# Shaping a nanobody against an anti-sigma factor antagonist

The target is an anti-sigma factor antagonist, a bacterial regulatory protein, and the sequence shown may be just one domain of it.

Target sequence: MTVTLGEHNGWSLLRVAGELDMVSAPGVRRAVHELVAEGRRSLVLDLSEVEFCDSTGIGMLVAARRLMRSCAGRMRLVLPARESHVNRVLAAMGVRRLFDIHPDPDTATLERPQDDLGERPVRRSA

The site combines the target's N-terminal strand with a neighboring helix. The binder is a nanobody (VHH) with three binding loops, CDR1 to CDR3.

Starting binder: QVQLVESGGGLVQPGGSLRLSCAASGFSSFFLARAWFRQAPGKEREGVSWLNTITGRTTYVDSVKDRFTISRHNANNTVYLQMNMLKPEDTAIYYCAASRSTTGTSGEGGYAYWGQGTQVTVSS

Predicted complex (target, then binder):
């Protein structure tokens, strides 16, 4: 399992490759907690290179969503292949509809998130 | 704006111990890989110890196994290198390094963030 942390257009981008399971999920969850602790409120989890995922990995995704919601943050997933293992596991566990899913990181970060440092602005759509 | 600052170096007798610290500060100071490198006079910089913050896995170059321990303090982004049973051959400038990726981090090329170094001298 490999992980890369980047930033694009105001989003924190966490890319995971390989396995998302009992061994790897706690570390990814810790990374999300650390980003929130640093004041980051806009997160993209890119799972497009995840080859294996189990229920522990999915449980981590649900927990990360709950954490982001608890701090009024935003969380998006990148899942580019429809027959991907992660998509199939999400569907089988009945939780796919909980997530804001995008086909690639460029699409997921296209819209700049709201500024978290000042007055909460009214969100405008194109 | 991220800074890595080493501390804890100094002069020590053979067989002695030192603990090096590497504090990460600034915006976005969380890293996925942390490592210690060292450079002795007239030699190339070499990796000493590695920490994967995602898995918690630690690795060491053979010459320091069972003598050196890398660790990370739970909440403050500080990484330590506990150095026991020090030998004259451990004399070097010690650098901490950090990466926002766990990929390619066995060599120094995988690290974009570096401290300025702290001198460790083991001499009788």
């Amino acid at each position: 399992m490999t992980v890369t942390l980047g930033e694009h257009n105001g989003w924190s981008l966490l890319r995971v490759a390989g396995e998302l399971d009992m061994v790897s999920a706690p570390g990814v969850r810790r990374a999300v907690h650390e980003l929130v602790a640093e004041g980051r409120r806009s997160l993209v989890l890119d799972l497009s290179e995840v080859e294996f995922c189990d229920s522990t990995g999915i449980g981590m995704l649900v927990a990360a969503r709950r954490l982001m919601r608890s701090c009024a943050g935003r969380m998006r997933l990148v899942l580019p292949a429809r027959e991907s293992h992660v998509n199939r596991v999400l569907a089988a566990m009945g939780v796919r509809r909980l997530f804001d899913i995008h086909p690639d990181p460029d699409t997921a970060t296209l819209e700049r998130p709201q500024d978290d440092l000042g007055e909460r602005p009214v969100r405008r759509s194109a | 704006q991220v800074q890595l600052v080493e501390s804890g170096g100094g002069l020590v007798q053979p067989g002695g111990s030192l603990r090096l610290s590497c504090a990460a500060s600034g915006f976005s100071s969380f890293f996925l890989a942390r490592a210690w490198f060292r450079q002795a006079p007239g030699k190339e910089r070499e990796g000493v110890s590695w920490l994967n913050t995602i898995t918690g896995r630690t690795t060491y170059v053979d010459s320091v196994k069972d003598r050196f321990t890398i660790s990370r303090h739970n909440a403050n982004n500080t990484v330590y290198l506990q150095m026991n049973m020090l030998k004259p051959e451990d004399t070097a400038i010690y650098y901490c390094a950090a990466s926002r990726s766990t990929t390619g981090t066995s060599g120094e090329g995988g690290y974009a963030y570096w401290g300025q170094g702290t001198q460790v001298t083991v001499s009788s």

Numbering runs sequentially along each chain, with no antibody scheme. At the start, CDR3 pairs with the target strand at Val3 to Leu5, CDR1 reaches from that strand to the helix at Ala31, Glu34 and Glu38, and CDR2 touches target Val3 and Gly27.

All structures and binding changes here are computed predictions, not measurements. Each design mutates the running best, which is initially the starting binder.

## CDR1 and CDR2 along the helix

What do serine 29 to asparagine, phenylalanine 30 to histidine and threonine 53 to serine together do to the binder's affinity? They are predicted to lower it sharply. In the starting binder, Phe30 rests on target Ala31 and Glu34, the backbones of Ser29 and Phe30 hydrogen-bond to target Glu38, and Thr53 grazes target Arg30. The variant has no reliable predicted placement. Histidine may be too polar for this helix face, but no mutation can be singled out.

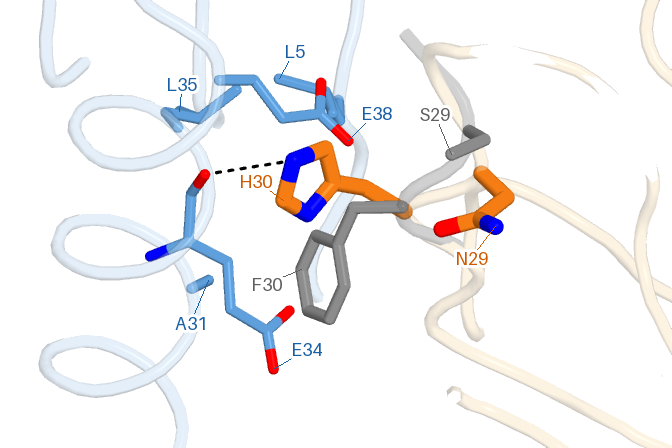
Phenylalanine 30 to histidine and serine 29 to asparagine near target Ala31, Glu34 and Glu38, with old side chains gray, new ones orange and target residues blue. These views use one predicted model apiece and draw its polar contacts as dashes; the text counts only contacts that most of the models share.

Where does the serine 29 to tyrosine design land relative to the running best? Below it in predicted binding. Binder Ser29 holds target Glu38 through its backbone, and with tyrosine the bound arrangement becomes uncertain. Tyrosine has the same backbone atoms, so its bulk may be disturbing the loop shape that presents them.

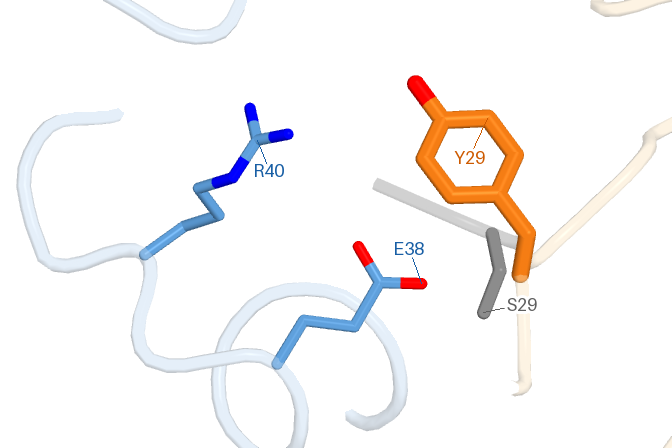
Serine 29 to tyrosine, with target Glu38 and Arg40.

Is the threonine 55 to isoleucine version a better binder than the running best? No, they are predicted to be on par. Binder Thr55 has no lasting contact, whereas isoleucine lies against target Val23 and Ser24. Elsewhere, binder Thr53 gains a backbone hydrogen bond to target Arg30, but several contacts disappear, including the salt bridge from binder Arg72 to target Glu34. Gains and losses seem to cancel, and Thr55 stays.

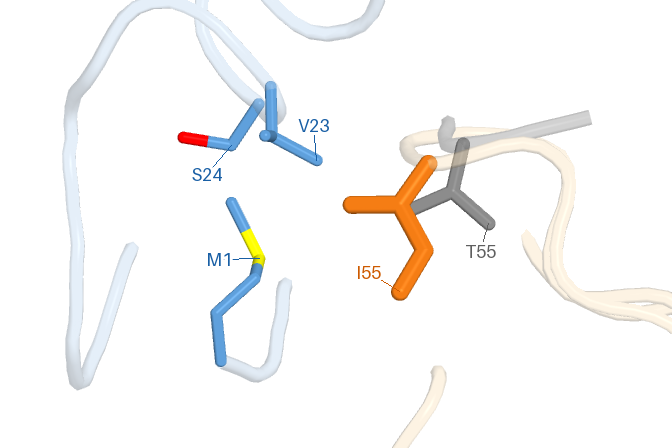
Threonine 55 to isoleucine, with target Met1, Val23 and Ser24.

Does phenylalanine 27 to isoleucine improve recognition of the target? No, predicted recognition is about the same. The ring of binder Phe27 leans on target Arg40, while isoleucine finds no steady partner. That contact appears to be worth little in the starting binder, which remains the running best.

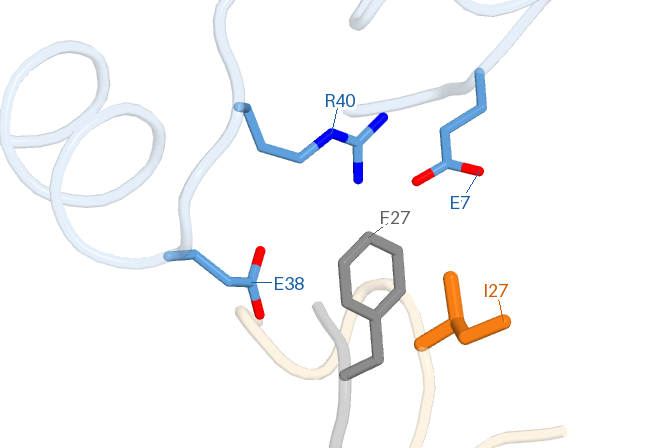
Phenylalanine 27 to isoleucine, with target Glu7, Glu38 and Arg40.

## The strand and its border with the helix

What do phenylalanine 27 to tryptophan, isoleucine 54 to histidine and serine 101 to valine do to affinity? They lower predicted affinity greatly. Beforehand, binder Phe27 touches target Arg40, binder Ile54 covers target Val3 and Gly27, and binder Ser101 hydrogen-bonds to target Thr4. Afterward, no convincing complex emerges. A polar ring on a nonpolar patch, a lost hydroxyl and a larger aromatic group could each contribute.

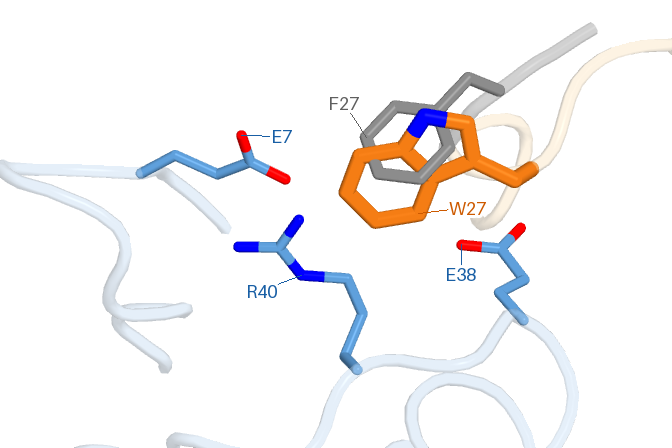
Phenylalanine 27 to tryptophan, laid onto the earlier design's pose near target Glu7, Glu38 and Arg40.

Where does arginine 100 to leucine land relative to the running best? Far below it, by prediction. Binder Arg100 makes a backbone-to-backbone hydrogen bond with target Leu5 and also lies against it, but the leucine variant cannot be placed with confidence. Leucine might seem a natural partner for another leucine, yet hydrophobicity alone is apparently not enough. The contacts do not explain the size of the drop.

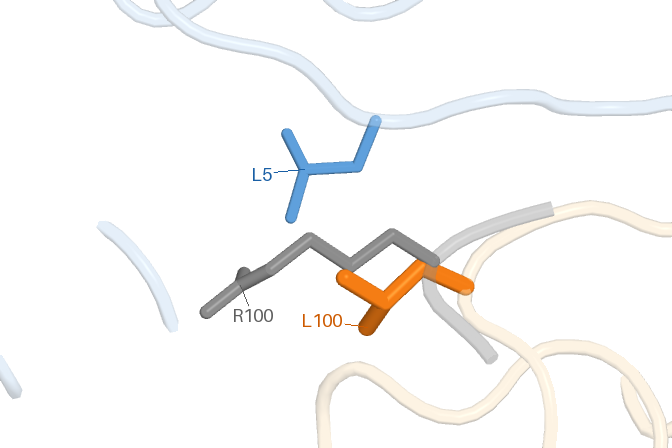
Arginine 100 to leucine, with target Leu5.

Does leucine 32 to phenylalanine make a better binder than the running best? Yes, it is predicted to bind better, and it is carried forward. Binder Leu32 touches target Val3, Thr4 and Leu5. Phenylalanine keeps these and reaches target Leu14 and Ala31, so the larger ring probably fills the nonpolar space between strand and helix more fully. Other contacts shift: binder Arg100 gains a salt bridge to target Glu38, while binder Ser29 loses its backbone bond to that residue.

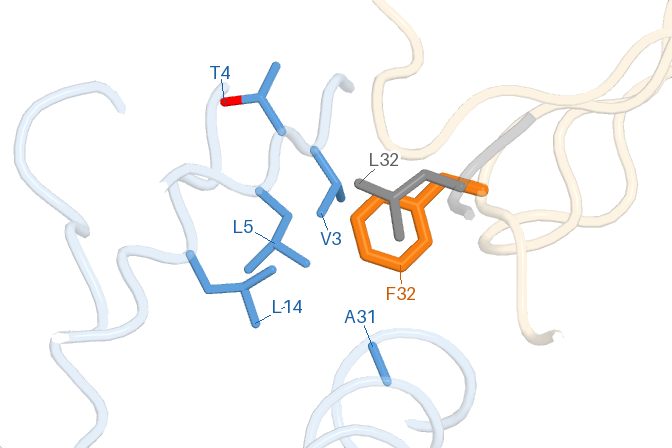
Leucine 32 to phenylalanine, with target Val3, Thr4, Leu5, Leu14 and Ala31.

## Around target Glu38 and Gly27

Do serine 28 to glycine, phenylalanine 30 to valine and threonine 102 to serine improve recognition? Yes, predicted recognition improves, and all three join the running best. Binder Ser28 touches and hydrogen-bonds to target Glu38, and glycine bonds to it through the backbone. Where binder Phe30 covers target Arg30, Ala31 and Glu34, valine sits on Glu34, Leu35 and Glu38. Binder Ser102 keeps threonine's hydrogen bonds to target Val3.

Binder Ser29 and Thr53 also gain backbone bonds to target Glu38 and Arg30, respectively, and binder Arg72 gains a salt bridge to target Glu34, although binder Arg100 loses its own. Smaller side chains may let CDR1 settle around the glutamate, but the credit belongs to the set.

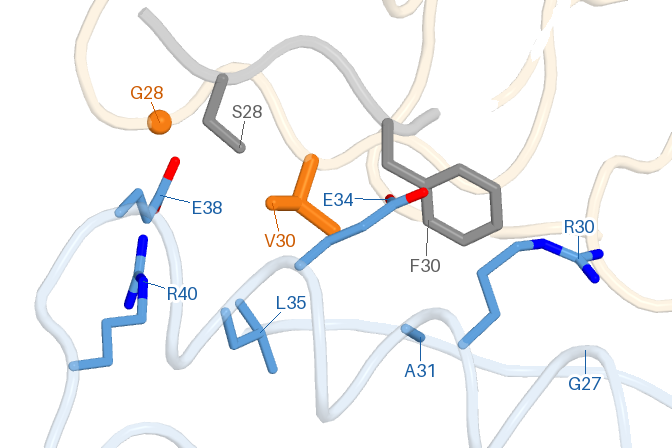
Phenylalanine 30 to valine and serine 28 to glycine, with target Arg30, Ala31, Glu34, Leu35 and Glu38.

What does glycine 26 to phenylalanine do to affinity? It lowers the predicted affinity. Binder Gly26 only brushes target Glu38, and phenylalanine makes no stable contact. Binder Val30 picks up target Leu5, but binder Ser29 loses its backbone bond to target Glu38. Glycine allows backbone angles that other residues resist, and this loop may rely on them.

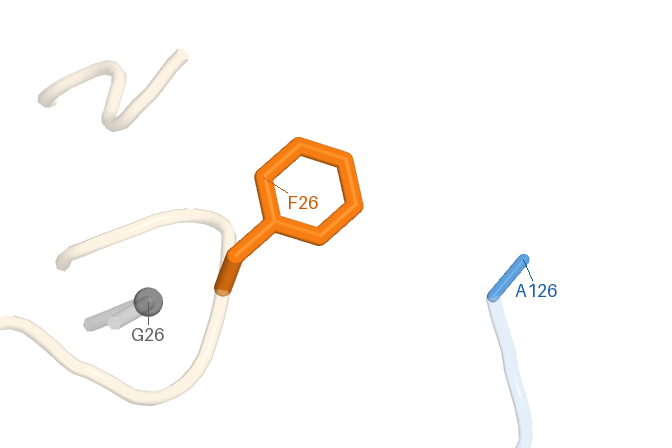
Glycine 26 to phenylalanine, with target Ala126.

Where does a design with glycine 26 to arginine, isoleucine 54 to threonine and serine 101 to tryptophan land? Far below the running best in modelled binding. The original binder residues skim target Glu38 (Gly26), cover target Met1, Val3 and Gly27 (Ile54), and hydrogen-bond to target Thr4 (Ser101). The variant yields no dependable complex. Loop flexibility, nonpolar packing and bulk beside the strand all change at once, so their effects cannot be separated.

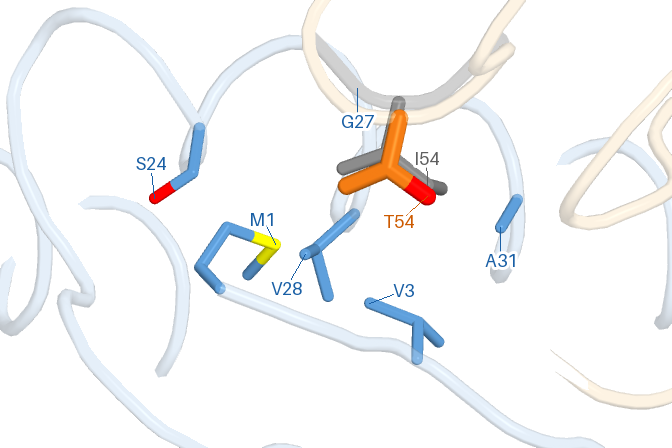
Isoleucine 54 to threonine, laid onto the earlier design's pose near target Met1, Val3 and Gly27.

Is the version with threonine 53 to histidine, isoleucine 54 to valine and arginine 100 to threonine a better binder? No, it is predicted to be a much poorer one, and it docks differently. Binder residue 53 trades its backbone bond to target Arg30 for contact with target Leu5. Binder residue 54 moves from target Met1, Val3 and Gly27 to Leu35 and Arg40. Binder residue 100 gives up target Leu5 and hardly reaches target Glu34. The new packing seems a poor substitute for the lost backbone pairing.

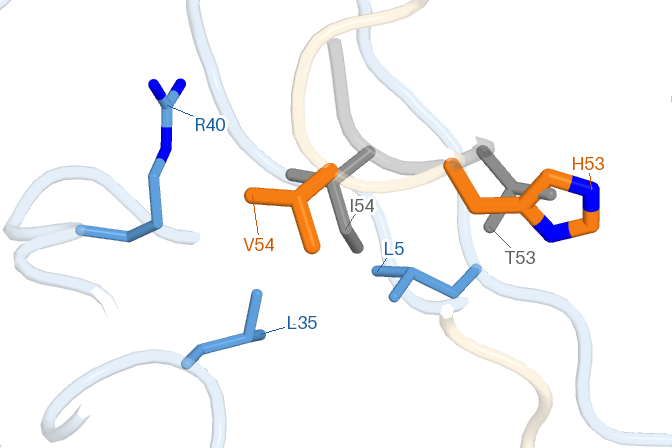
Isoleucine 54 to valine and threonine 53 to histidine, with the old binder laid onto the new pose near target Leu5, Leu35 and Arg40.

Does glycine 26 to asparagine confer improved recognition? No, predicted recognition worsens greatly. Glycine's faint contact with target Glu38 goes, and asparagine holds on to nothing. Binder Phe27 and Ser29 also let go of that glutamate, and the backbone bond to target Arg30 passes from binder Thr53 to Ile54. Since both a polar and an aromatic replacement do harm, glycine's value probably lies in shaping the loop.

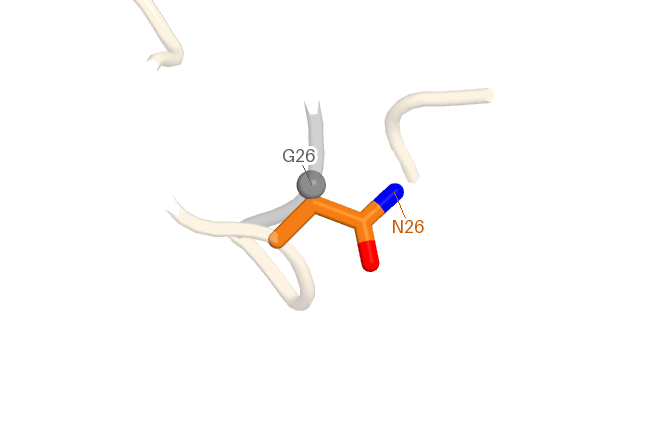
Glycine 26 to asparagine, with the old binder laid onto the new pose and no target residue close enough to draw.

What does phenylalanine 27 to glutamine do to affinity? It is predicted to lower it. In the running best, binder Phe27 lies against target Glu38 and Arg40. Glutamine replaces that packing with a hydrogen bond to the backbone of target Glu38, apparently an unequal trade. Isoleucine is tolerated here in the starting binder, so nonpolar character may be what matters, or the ring may count for more in the remodelled loop.

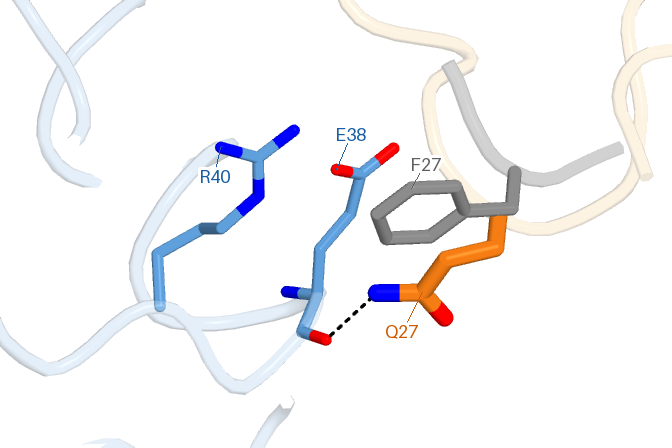
Phenylalanine 27 to glutamine, with target Glu38 and Arg40.

## CDR3 beside the strand

Where does arginine 100 to tyrosine land relative to the running best? Above it in predicted binding, so Tyr100 is carried forward. Tyrosine preserves the backbone bond and packing with target Leu5 while removing a positive charge close to target Arg40. Binder Ser101 loses its hydrogen bond to target Thr4. Relief of repulsion may help, but leucine also removes the charge and fares badly in the starting binder, so tyrosine's shape or the intervening mutations probably matter too.

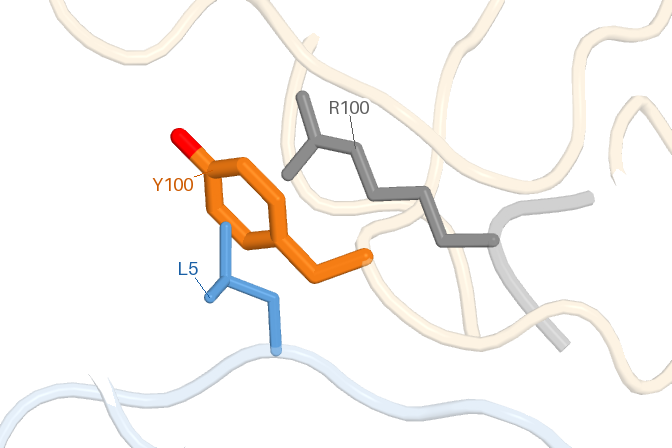
Arginine 100 to tyrosine, with target Leu5.

Do isoleucine 54 to valine, serine 101 to asparagine and glycine 104 to leucine give a better binder? No, the prediction puts it level with the running best, and none is kept. Valine touches target Met1, Val3 and Gly27, just as isoleucine does. Binder residue 101 only skims the strand before and after, and binder residue 104 has no steady contact in either form. The similar contacts fit the result, though opposing effects could be hidden.

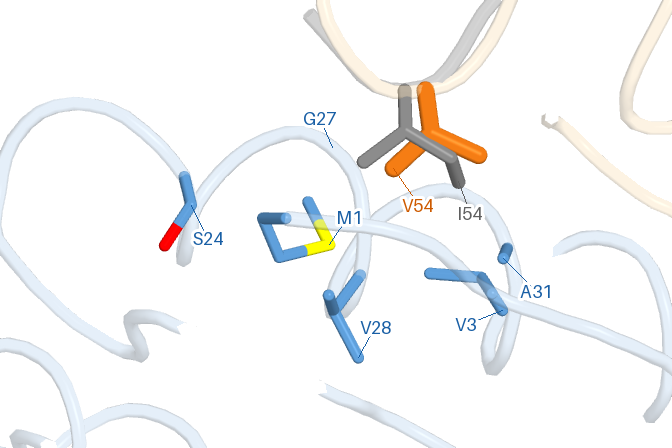
Isoleucine 54 to valine, with target Met1, Val3 and Gly27.

## CDR1 and CDR2 at either end of the helix

Do glycine 28 to tyrosine, serine 29 to asparagine and threonine 53 to alanine improve recognition? No, computed recognition is far worse. Binder Gly28 and Ser29 bond to target Glu38, and binder Thr53 to target Arg30, all through backbone hydrogen bonds. The variant has no trustworthy bound structure. Such bonds depend on loop geometry, which larger CDR1 side chains could upset, although no single mutation is isolated here.

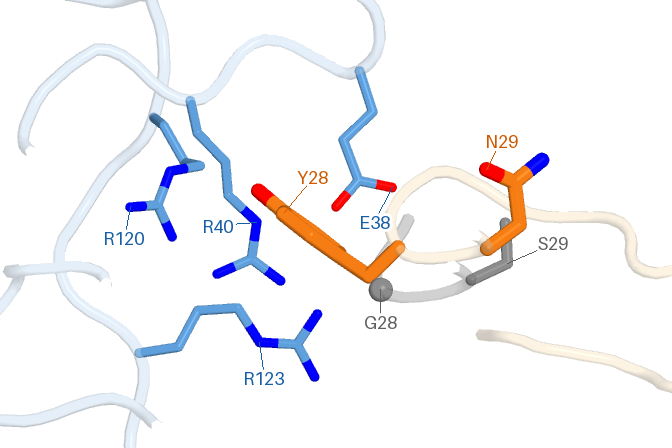
Glycine 28 to tyrosine and serine 29 to asparagine, laid onto the earlier design's pose near target Glu38 and Arg40.

What does isoleucine 54 to valine do to affinity on its own? It lowers the predicted affinity. Valine still meets target Met1, Val3 and Gly27, and binder Ser101 even regains its hydrogen bond to target Thr4, so the contacts do not explain the loss. Being one carbon smaller, valine may fill the patch less snugly. Its companions at binder positions 101 and 104 may offset that cost in the earlier design that comes out level.

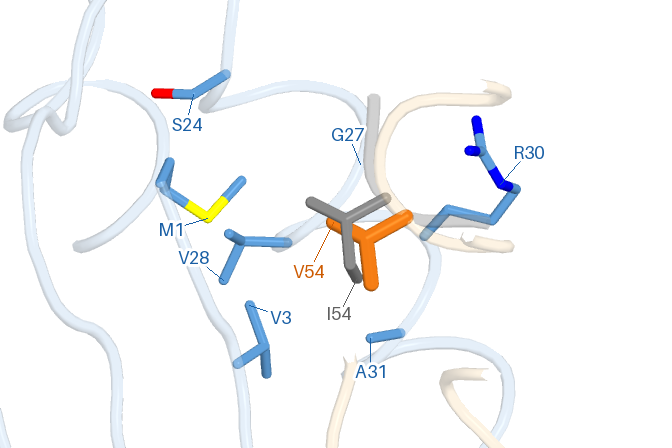
Isoleucine 54 to valine, with target Met1, Val3, Gly27 and Arg30.

Where does glycine 28 to phenylalanine land relative to the running best? Far below it in predicted binding. Binder Gly28 offers its backbone to target Glu38, and with phenylalanine the binder finds no well-defined position. Serine is accommodated here in earlier designs, so the likely trouble is a large ring crowding the loop's close approach to the helix.

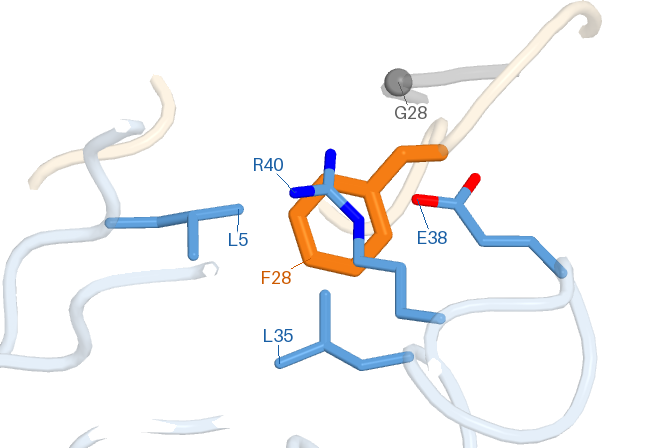
Glycine 28 to phenylalanine, laid onto the earlier design's pose near target Leu5, Leu35, Glu38 and Arg40.

## The whole interface

The best design overall carries serine 28 to glycine, phenylalanine 30 to valine, leucine 32 to phenylalanine, arginine 100 to tyrosine and threonine 102 to serine. It is predicted to bind far better than the starting binder, and its interface is modelled with confidence.

Final binder: QVQLVESGGGLVQPGGSLRLSCAASGFGSVFFARAWFRQAPGKEREGVSWLNTITGRTTYVDSVKDRFTISRHNANNTVYLQMNMLKPEDTAIYYCAASYSSTGTSGEGGYAYWGQGTQVTVSS

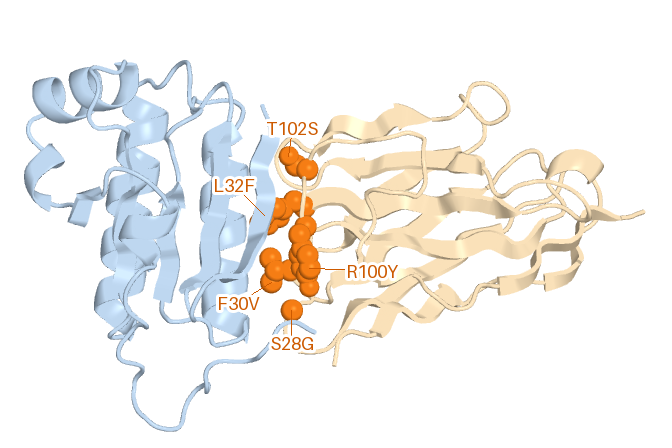
The final complex, with the target pale blue, the binder pale orange and the side chains that differ from the start as orange spheres.

The predictions favor a binder that pairs with the target's strand and fills the nonpolar surface beside it. Binder Tyr100 and Ser102 make backbone bonds to target Leu5 and Val3, with tyrosine preferred to arginine near target Arg40. An aromatic ring at binder position 32 spans the strand, target Leu14 and target Ala31, while isoleucine at binder position 54 covers target Met1, Val3 and Gly27.

Along the helix, they favor a compact CDR1. Binder Gly26 appears to shape the loop, small residues at 28 and 29 present their backbones to target Glu38, and the nonpolar binder residues Phe27 and Val30 pack on either side. Binder Thr53 and Arg72 add polar links to target Arg30 and Glu34. The binder's Gly28, Val30 and Ser102 are supported only as a group.

The predictions argue against replacing binder Gly26, placing large rings at 28 or 29, using glutamine at 27, shortening Ile54 on its own, or treating leucine as a stand-in for tyrosine at 100. On this target, they favor added bulk where it fills the space between strand and helix, and small residues where the binder's backbone has to come close.